# TonB and a Nanobody: A Worked Example in Interface Design

The target is the energy transducer TonB from Comamonadaceae, and the binder is a nanobody. Residues in both are numbered sequentially along the chains shown.

Target sequence: MVAAPSAAETPQDYKQDAARHLYAAYAPLVRKGKLEPLLYGVAIVETELDVDGKVLGVQILRPPAAPEVGPWIVRMIQAASPLPAPARMGPGRFTEIWLVERAGTFQLDTLSEGQN

Starting nanobody sequence: QVQLVESGGALVQPGGSLRLSCAASGFTIKNSLLRWYRQAPGKEREWVAGMFEPVGFTSYEDSVKGRFTISRDDARNTVYLQMNSLKPEDTAVYYCNVKGKDDYWGQGTQVTVSS

This is the structural model for those sequences.
């Protein structure tokens, strides 16, 4: 899936565009509403992009307790490449917190709807 | 018109194997989150296994890991649960769930593990 370039001028606004792109790519997996009380994994993930939004690398900065969650997140980000081109900011890195439920659904912190 | 129909539940001895099937009609399972749940008498329904093939996601509840395998056949529009090394604690009604735009559930199939 190829997204339109991001008009974001700040990292905070870019994270919104990237998160919406990931939600579109993985709509069946997105948890609608509040997350379950106990999450399966919480990961802090850094993604490096070129000027066109191509994913150059994905690094798990804070690994989740469940070992399969990290590799799964990496594959999801790589398969959603390219992300919206960071046209006004240029190439760089951004971080996102992934909030993963046991049954395979997730939310991103940037678009989180809370937790029960 | 839209249905998920589970089959394959049976009475089996401890250590035995079963393969459950979940046939979907009226919608496609492709690109959906595919899951199995189970509910033992007097207990809450619990998640057992899930898969999302486009990115190779497969995950299992700890007590079934290594014994159960979720899979699918896109041509038959069917989800499977291969259950090996069955134990009495696996006794339950097993439910198929397919989550895409909508969230669909089957009626359940009874698995009983007893000598």
């Amino acid at each position: 899936m190829v997204a339109a370039p991001s008009a974001a001028e700040t990292p905070q606004d870019y994270k919104q565009d990237a998160a919406r792109h990931l939600y579109a790519a993985y709509a069946p997996l997105v948890r609608k509403g509040k997350l379950e009380p106990l999450l399966y994994g919480v990961a802090i993930v850094e993604t490096e992009l070129d000027v066109d939004g191509k994913v150059l690398g994905v690094q798990i900065l804070r690994p989740p307790a469940a070992p399969e969650v990290g590799p799964w997140i990496v594959r999801m980000i790589q398969a959603a490449s390219p992300l919206p081109a960071p046209a006004r900011m240029g190439p760089g890195r951004f971080t996102e917190i992934w909030l993963v439920e046991r049954a395979g659904t997730f939310q991103l912190d940037t678009l989180s709807e809370g937790q029960n | 018109q839209v249905q998920l129909v589970e089959s394959g539940g049976a009475l089996v001895q401890p250590g035995g194997s079963l393969r459950l099937s979940c046939a979907a009609s009226g919608f496609t399972i492709k690109n959906s989150l595919l899951r199995w749940y189970r509910q033992a008498p007097g207990k809450e329904r619990e998640w057992v296994a899930g898969m999302f093939e486009p990115v190779g996601f497969t995950s299992y509840e700890d007590s079934v890991k290594g014994r159960f395998t979720i899979s699918r056949d896109d041509a038959r529009n069917t989800v499977y649960l291969q259950m090996n090394s069955l134990k009495p604690e696996d006794t339950a009604v097993y439910y198929c769930n397919v989550k895409g735009k909508d969230d669909y559930w089957g009626q359940g199939t009874q698995v009983t593990v007893s000598s």

Every structure and every outcome described here is computed, not measured, and each effect is a prediction judged at the modelled interface.

## F57L

The parent is the starting design. In its CDR2, F57 lies against the target's W72 and G104. The substitution replaces this aromatic ring with leucine, a smaller, non-aromatic side chain.

When F57L is modelled, the complex with the target is predicted to be essentially unaffected, so the parent stays as it was. L57 still rests on the target's W72 but no longer meets G104, while the binder's S59 now touches W72. Leucine is also hydrophobic, which probably lets it keep the main contact.

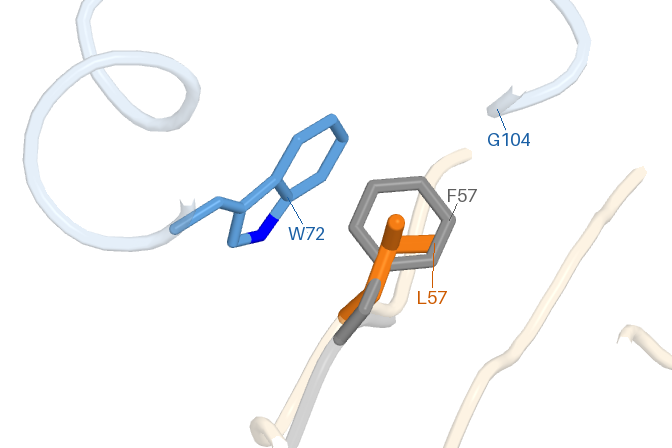
F57L on the binder beside the target's W72 and G104, with the old side chain in gray, the new one in orange and the target's residues in blue. Throughout, dashed lines are the polar contacts of just the one model drawn; some don't hold up in repeat predictions, and the text doesn't count them.

## F57A with S59F

Two CDR2 substitutions come together. F57, which contacts the target's W72 and G104, becomes alanine. S59, which only grazes the target's Y40 and E68, becomes phenylalanine. In effect, the aromatic ring moves two positions along the chain.

Where F57A and S59F are made, this binder's predicted affinity is preserved, and the parent is again retained. A57 still reaches the target's W72, and F59 lies against A103 and G104. The new ring's contacts may offset the smaller side chain at 57, though the pair cannot be separated.

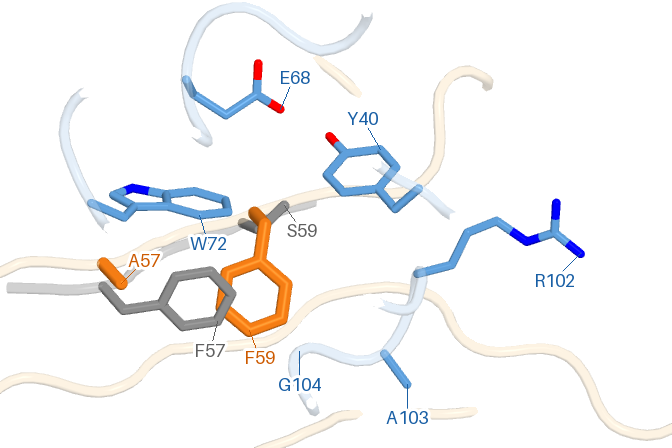
F57A and S59F on the binder, with the target's Y40, E68, W72, R102, A103 and G104.

## L33I

L33, in CDR1, sits against the target's L29. Isoleucine has the same number of carbons and is just as hydrophobic, but it branches closer to the backbone.

The predicted effect of L33I on binding is strongly negative, and the parent is kept. The model does not settle on a trustworthy placement for the variant, so its new contacts cannot be read. Since size and hydrophobicity barely change, side-chain shape is the likelier issue.

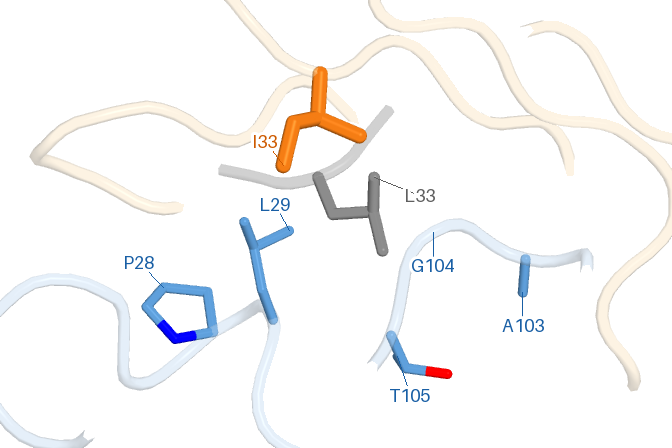
L33I on the binder, facing the target's P28, L29, A103, G104 and T105.

## L33F

The same leucine, in contact with the target's L29, is now replaced by phenylalanine, which is larger and aromatic.

The L33F variant is set against the parent, and its predicted binding to the target is found to be far inferior. The parent is unchanged. No reliable arrangement emerges from the model, so the contacts offer no direct explanation. The extra bulk may not fit here.

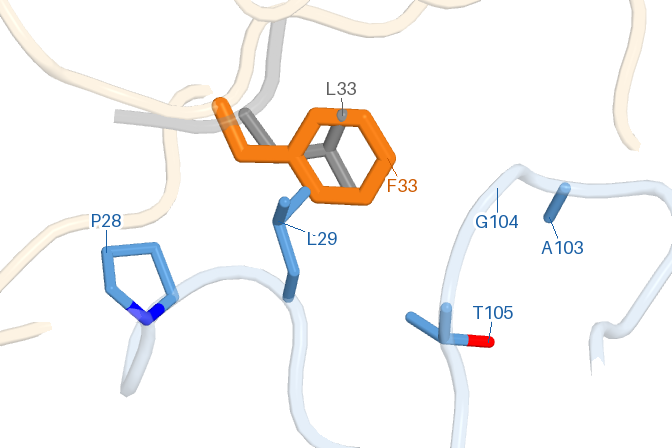
L33F on the binder, near the target's P28, L29, A103, G104 and T105.

## R35I

R35, also in CDR1, uses its side chain to hydrogen-bond to the backbone of the target's A103, and it lies against that residue as well. Isoleucine offers a hydrophobic side chain with no charge.

In silico, the R35I variant's affinity declines sharply relative to the parent, which is carried on. The variant's position on the target is too uncertain to interpret. A plausible reason is that isoleucine's side chain cannot form hydrogen bonds, so the link to A103 cannot be replaced.

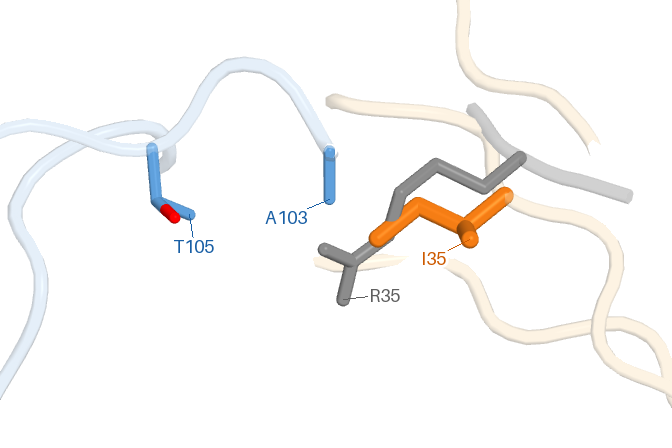
R35I on the binder, beside the target's A103 and T105.

## L33K

Position 33 is revisited with lysine, which would put a long, positively charged side chain where leucine meets the target's L29.

Versus the parent, the L33K variant is probably much the weaker binder, by prediction, and it is not adopted. Its pose is not well defined. A charged group is a poor match for the hydrophobic L29, which may account for the loss.

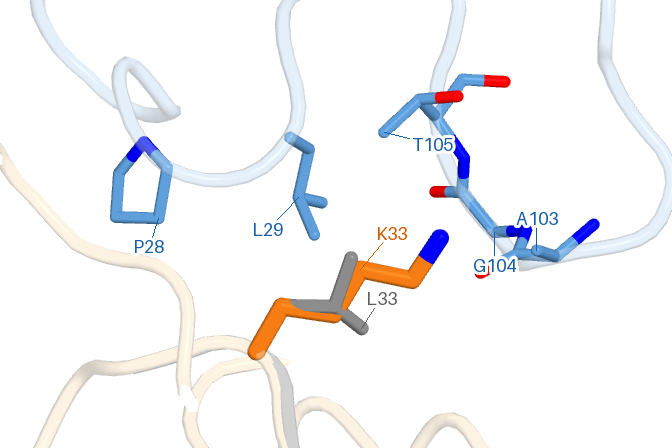
L33K laid onto the earlier design's pose, with the target's P28, L29, A103, G104 and T105.

## V55F with G56S

In CDR2, V55 lies against the target's Y26, W72 and M76, and its backbone hydrogen-bonds to R75. Its neighbor G56 makes only slight contact with R75. The round turns V55 into phenylalanine and G56 into serine.

When V55F and G56S are modelled together, the complex with the target is predicted to be destabilized, and the parent stands. Neither residue can be placed with confidence. Phenylalanine's size may crowd the site, but the serine could contribute too.

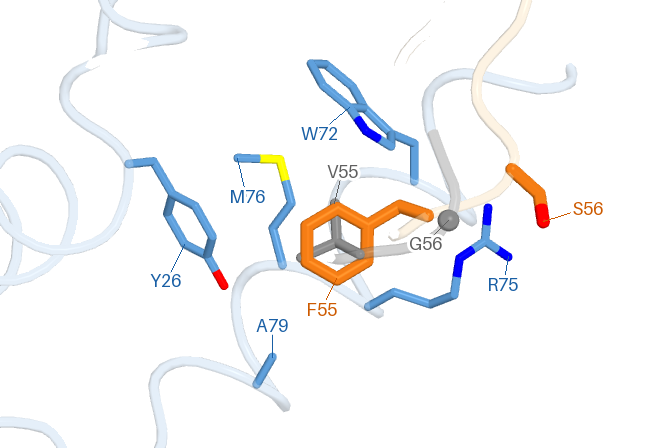
V55F and G56S on the binder, with the target's Y26, W72, R75, M76 and A79.

## V55I with K99R

V55 is changed again, this time to isoleucine, which is only one carbon larger. Alongside it, K99 in CDR3 becomes arginine. K99's side chain hydrogen-bonds to the backbone of the target's P28 and V30, and it also touches T105.

Where V55I and K99R are made, this binder's predicted affinity climbs, and the double variant becomes the new parent. I55 contacts the target's Y26, R75 and M76 and keeps the backbone hydrogen bond to R75. R99 keeps the hydrogen bond to V30's backbone, though it sits near the like-charged K32, and the binder's S59 now touches W72. Isoleucine's added hydrophobic surface may help, but the two changes cannot be credited separately.

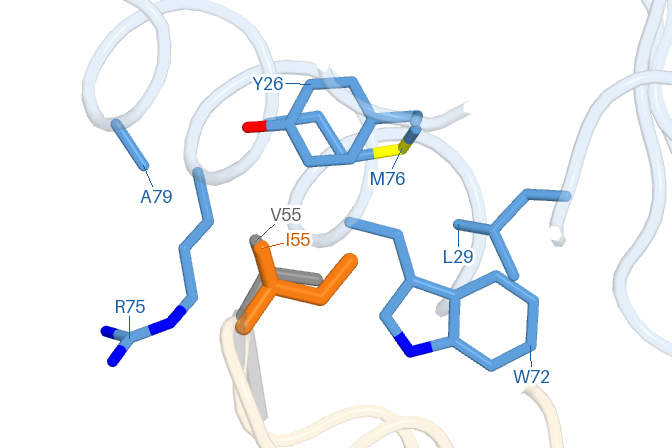
V55I on the binder, among the target's Y26, L29, W72, R75, M76 and A79.

## F52S

F52, in CDR2, is in contact with the target's Y26, P28 and L29. Serine removes the ring and leaves a small, polar side chain.

The predicted effect of F52S on binding is strongly negative, so the parent with I55 and R99 is retained. The variant's contacts remain unresolved. Serine probably cannot replace the hydrophobic surface that phenylalanine presents to this patch.

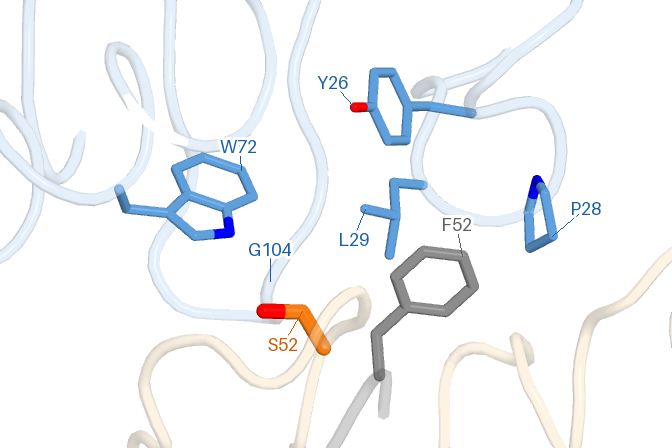
F52S on the binder, near the target's Y26, P28, L29, W72 and G104.

## I55L with R99E

Both recently changed positions are altered. I55, which contacts the target's Y26, R75 and M76, becomes leucine. R99, bonded to V30's backbone and close to K32, becomes glutamate, reversing its charge.

The I55L and R99E variant is set against the parent, and its predicted binding to the target is found to be far inferior. The parent is kept. The interface is not confidently modelled. An acid near K32 should be attractive on charge alone, so that pairing does not explain the fall, and the two substitutions cannot be told apart.

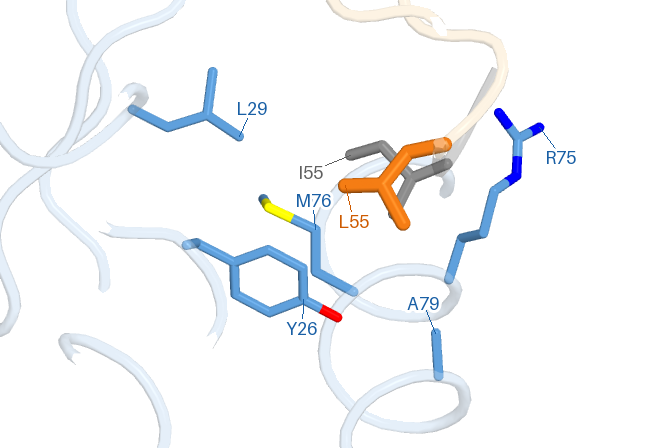
I55L on the binder, with the target's Y26, L29, R75, M76 and A79.

## F52V

F52, against the target's Y26, P28 and L29, is now replaced by valine. This keeps the hydrophobic character but gives up the ring and much of the size.

In silico, the F52V variant's affinity declines sharply relative to the parent, which remains in place. Again the placement is unclear. Hydrophobicity alone seems not to be enough here, and the larger aromatic surface probably matters.

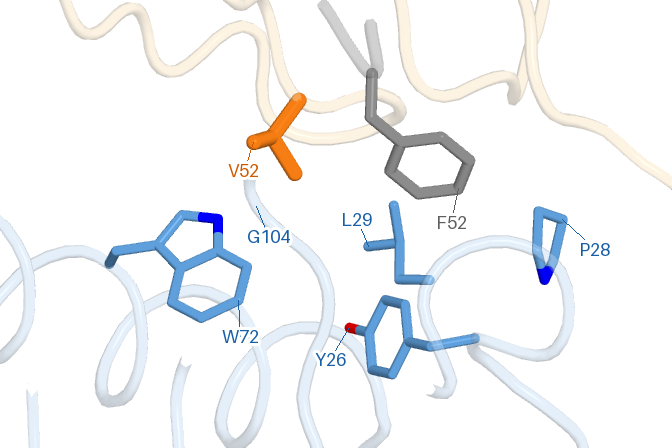
F52V on the binder, facing the target's Y26, P28, L29, W72 and G104.

## I55Y

I55, which touches the target's Y26, R75 and M76 and hydrogen-bonds to R75 through its backbone, becomes tyrosine, a much larger aromatic residue with a hydroxyl group.

Versus the parent, the I55Y variant is probably much the weaker binder, by prediction, and the parent carries on. The model gives no dependable view of Y55. Its bulk may be too great for this site, in keeping with the earlier result for V55F with G56S.

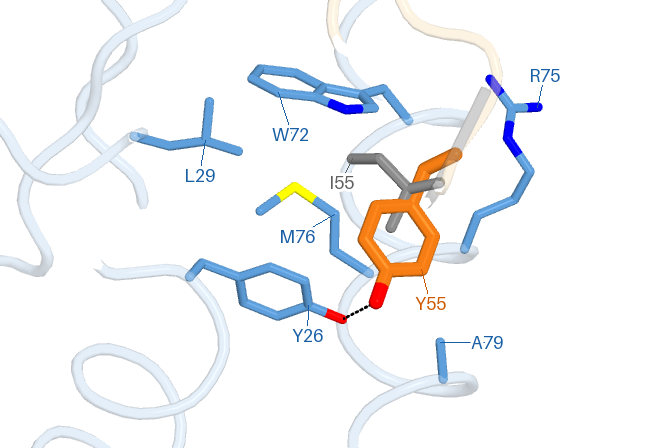
I55Y on the binder, beside the target's Y26, L29, W72, R75, M76 and A79.

## G100T

G100, in CDR3, has only a marginal contact with the target's P28. Threonine adds a small, branched side chain with a hydroxyl group.

When G100T is modelled, the complex with the target is predicted to be stabilized, and T100 joins the parent. T100 itself makes only light contact with the target's A27 and P28. Nearby, the binder's K101 gains a backbone hydrogen bond to K32. That bond may contribute, but the contacts of T100 alone do not explain the gain.

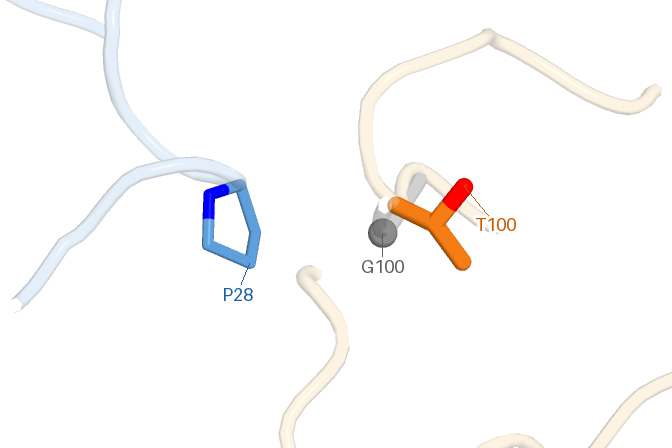
G100T on the binder, near the target's P28.

## R99Y with T100S

In the current parent, R99's side chain hydrogen-bonds to the backbone of the target's P28 and V30, and it lies against T105. T100 lightly touches A27 and P28. The round makes R99 a tyrosine and T100 a serine.

Where R99Y and T100S are made, this binder's predicted affinity slips badly, and the parent is retained. No clear set of contacts can be assigned. Tyrosine lacks arginine's positive charge, which may matter, although the serine's share is unknown.

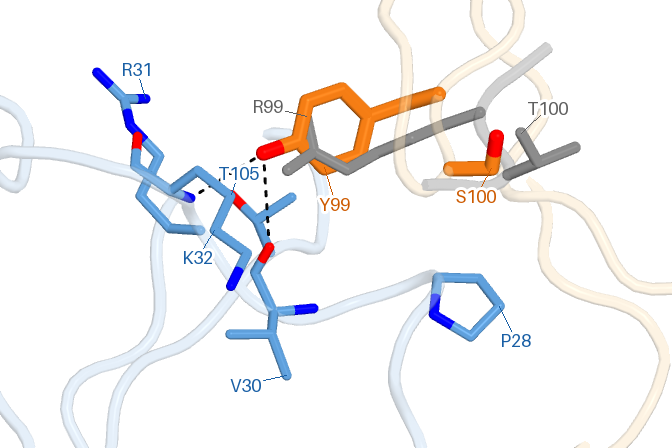
R99Y and T100S on the binder, with the target's P28, V30, R31, K32 and T105.

## S32D with F52D

Two aspartates are introduced. S32, in CDR1, has a faint contact with the target's P28, while F52 lies against Y26, P28 and L29.

The predicted combined effect of S32D and F52D on binding is strongly negative, and neither is kept. The variant's pose is not dependable. A negative charge at 52 is likely to suit this largely hydrophobic patch poorly, though S32D may add to the loss.

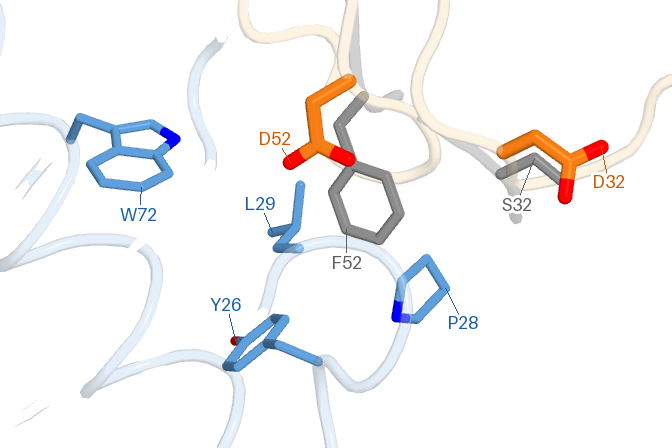
S32D and F52D on the binder, facing the target's Y26, P28, L29 and W72.

## F57W

F57, still in contact with the target's W72 and G104, is replaced by tryptophan, the largest aromatic side chain.

The F57W variant is set against the parent, and its predicted binding to the target is found to be superior. It becomes the new parent. W57 keeps both contacts. Nearby, the binder's S59 gains a hydrogen bond to R102, while D62 loses its salt bridge with that same residue. Tryptophan's larger aromatic surface may strengthen the contact with W72.

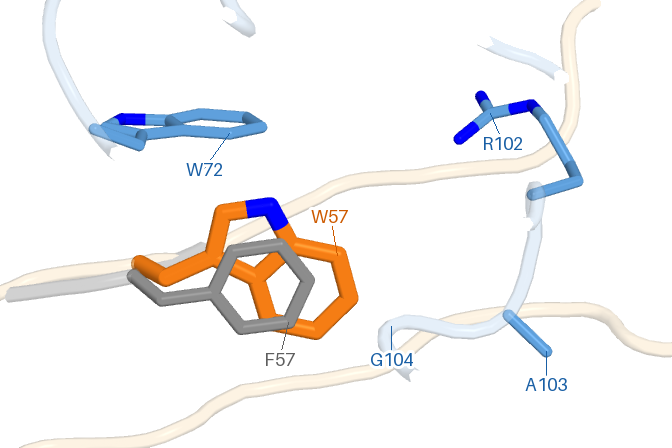
F57W on the binder, with the target's W72, R102, A103 and G104.

## L33F, revisited

Phenylalanine is tried once more in place of L33, which still lies against the target's L29, but the surrounding design now carries I55, W57, R99 and T100.

In silico, the L33F variant's affinity declines sharply relative to the parent, which is unchanged. This time the contacts can be read. F33 touches the target's P28, L29 and G104, more than leucine did, yet the binder's R35 loses both its hydrogen bond and its contact with A103, and F52 loses P28. The larger ring probably displaces its neighbors.

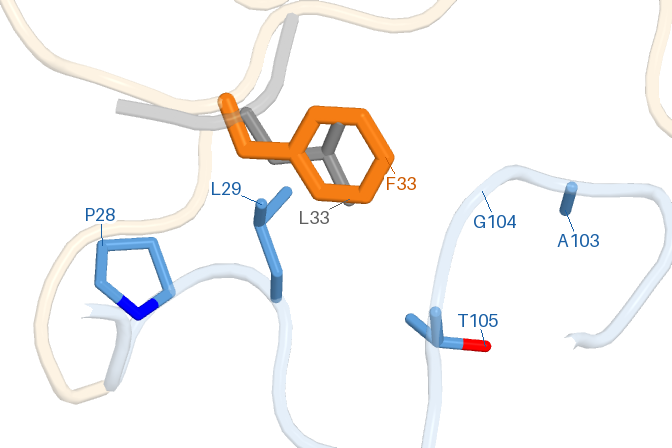
L33F on the later design, near the target's P28, L29, A103, G104 and T105.

## T100W

T100, which lightly touches the target's A27 and P28, becomes tryptophan, a far larger and more hydrophobic residue.

Versus the parent, the T100W variant is probably the weaker binder, by prediction, so T100 stays. W100 makes the same light contacts as threonine did, and the binder's W57 additionally touches A103. These contacts do not explain the decline.

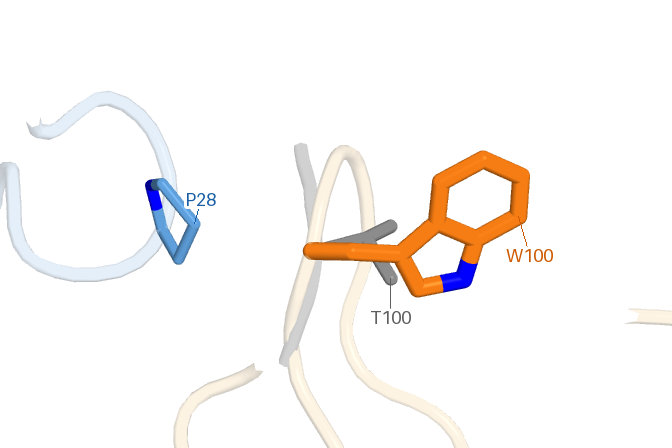
T100W on the binder, beside the target's P28.

## L33G with T100I

L33, against the target's L29, becomes glycine, which has no side chain beyond a hydrogen. T100, lightly touching A27 and P28, becomes isoleucine.

When L33G and T100I are modelled together, the complex with the target is predicted to be strongly destabilized, and the parent is kept. G33 only skims P28, and I100 touches the same two residues as before. The binder's R35 no longer rests on A103, S59 loses its bond to R102, and R99 loses the one to P28's backbone. D62 regains its salt bridge with R102, and W57 meets A103. Losing leucine's side chain is a likely cause, but the pair is not separated.

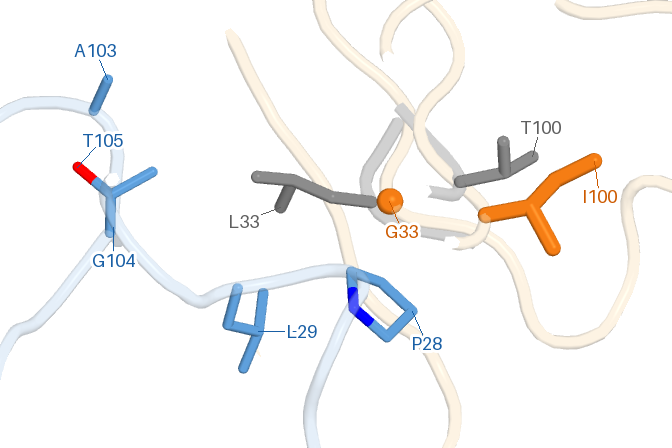
L33G and T100I on the binder, with the target's P28, L29, A103, G104 and T105.

## The Final Design

The best design overall is the parent left standing after F57W. It carries V55I, F57W, K99R and G100T, and it is predicted to bind far better than the starting nanobody.

Final nanobody sequence: QVQLVESGGALVQPGGSLRLSCAASGFTIKNSLLRWYRQAPGKEREWVAGMFEPIGWTSYEDSVKGRFTISRDDARNTVYLQMNSLKPEDTAVYYCNVRTKDDYWGQGTQVTVSS

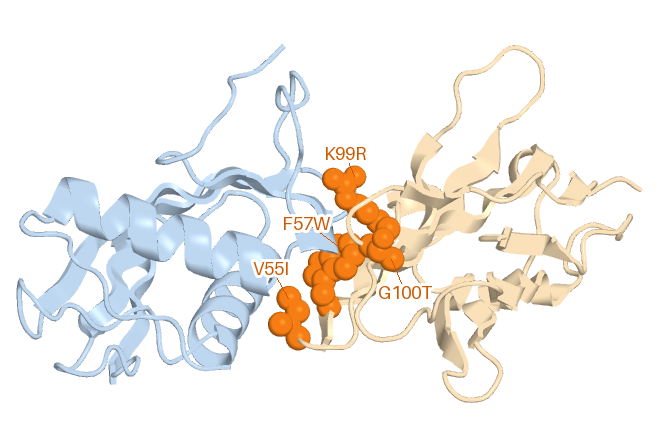
The whole final complex, with the target in pale blue, the binder in pale orange and the side chains that differ from the start as orange spheres.

## What This Target Wants from a Binder

The predictions favor a hydrophobic core flanked by polar anchors. At 33, keep leucine against the target's L29: isoleucine, phenylalanine and lysine all fare far worse, as does glycine when paired with T100I. At 52, keep phenylalanine for Y26, P28 and L29. Serine and valine each fail there, and aspartate does so alongside S32D.

At 55, a compact, branched hydrophobic residue looks best. Isoleucine arrives in a successful pair, tyrosine is strongly disfavored, and phenylalanine and leucine appear only in losing pairs. Position 57 is more forgiving: leucine is tolerated, while tryptophan is favored against W72.

Among the polar anchors, keep R35 for its hydrogen bond to A103's backbone. A positively charged residue at 99 suits the backbone of P28 and V30. Arginine is present in the best design, although its benefit over lysine was never isolated, and glutamate and tyrosine lose only in combination with other changes. At 100, threonine is preferred to glycine and tryptophan, for reasons the contacts leave open.

Above all, avoid charge or lost bulk in the patch around L29, and be wary of larger side chains that gain contacts of their own while costing their neighbors theirs.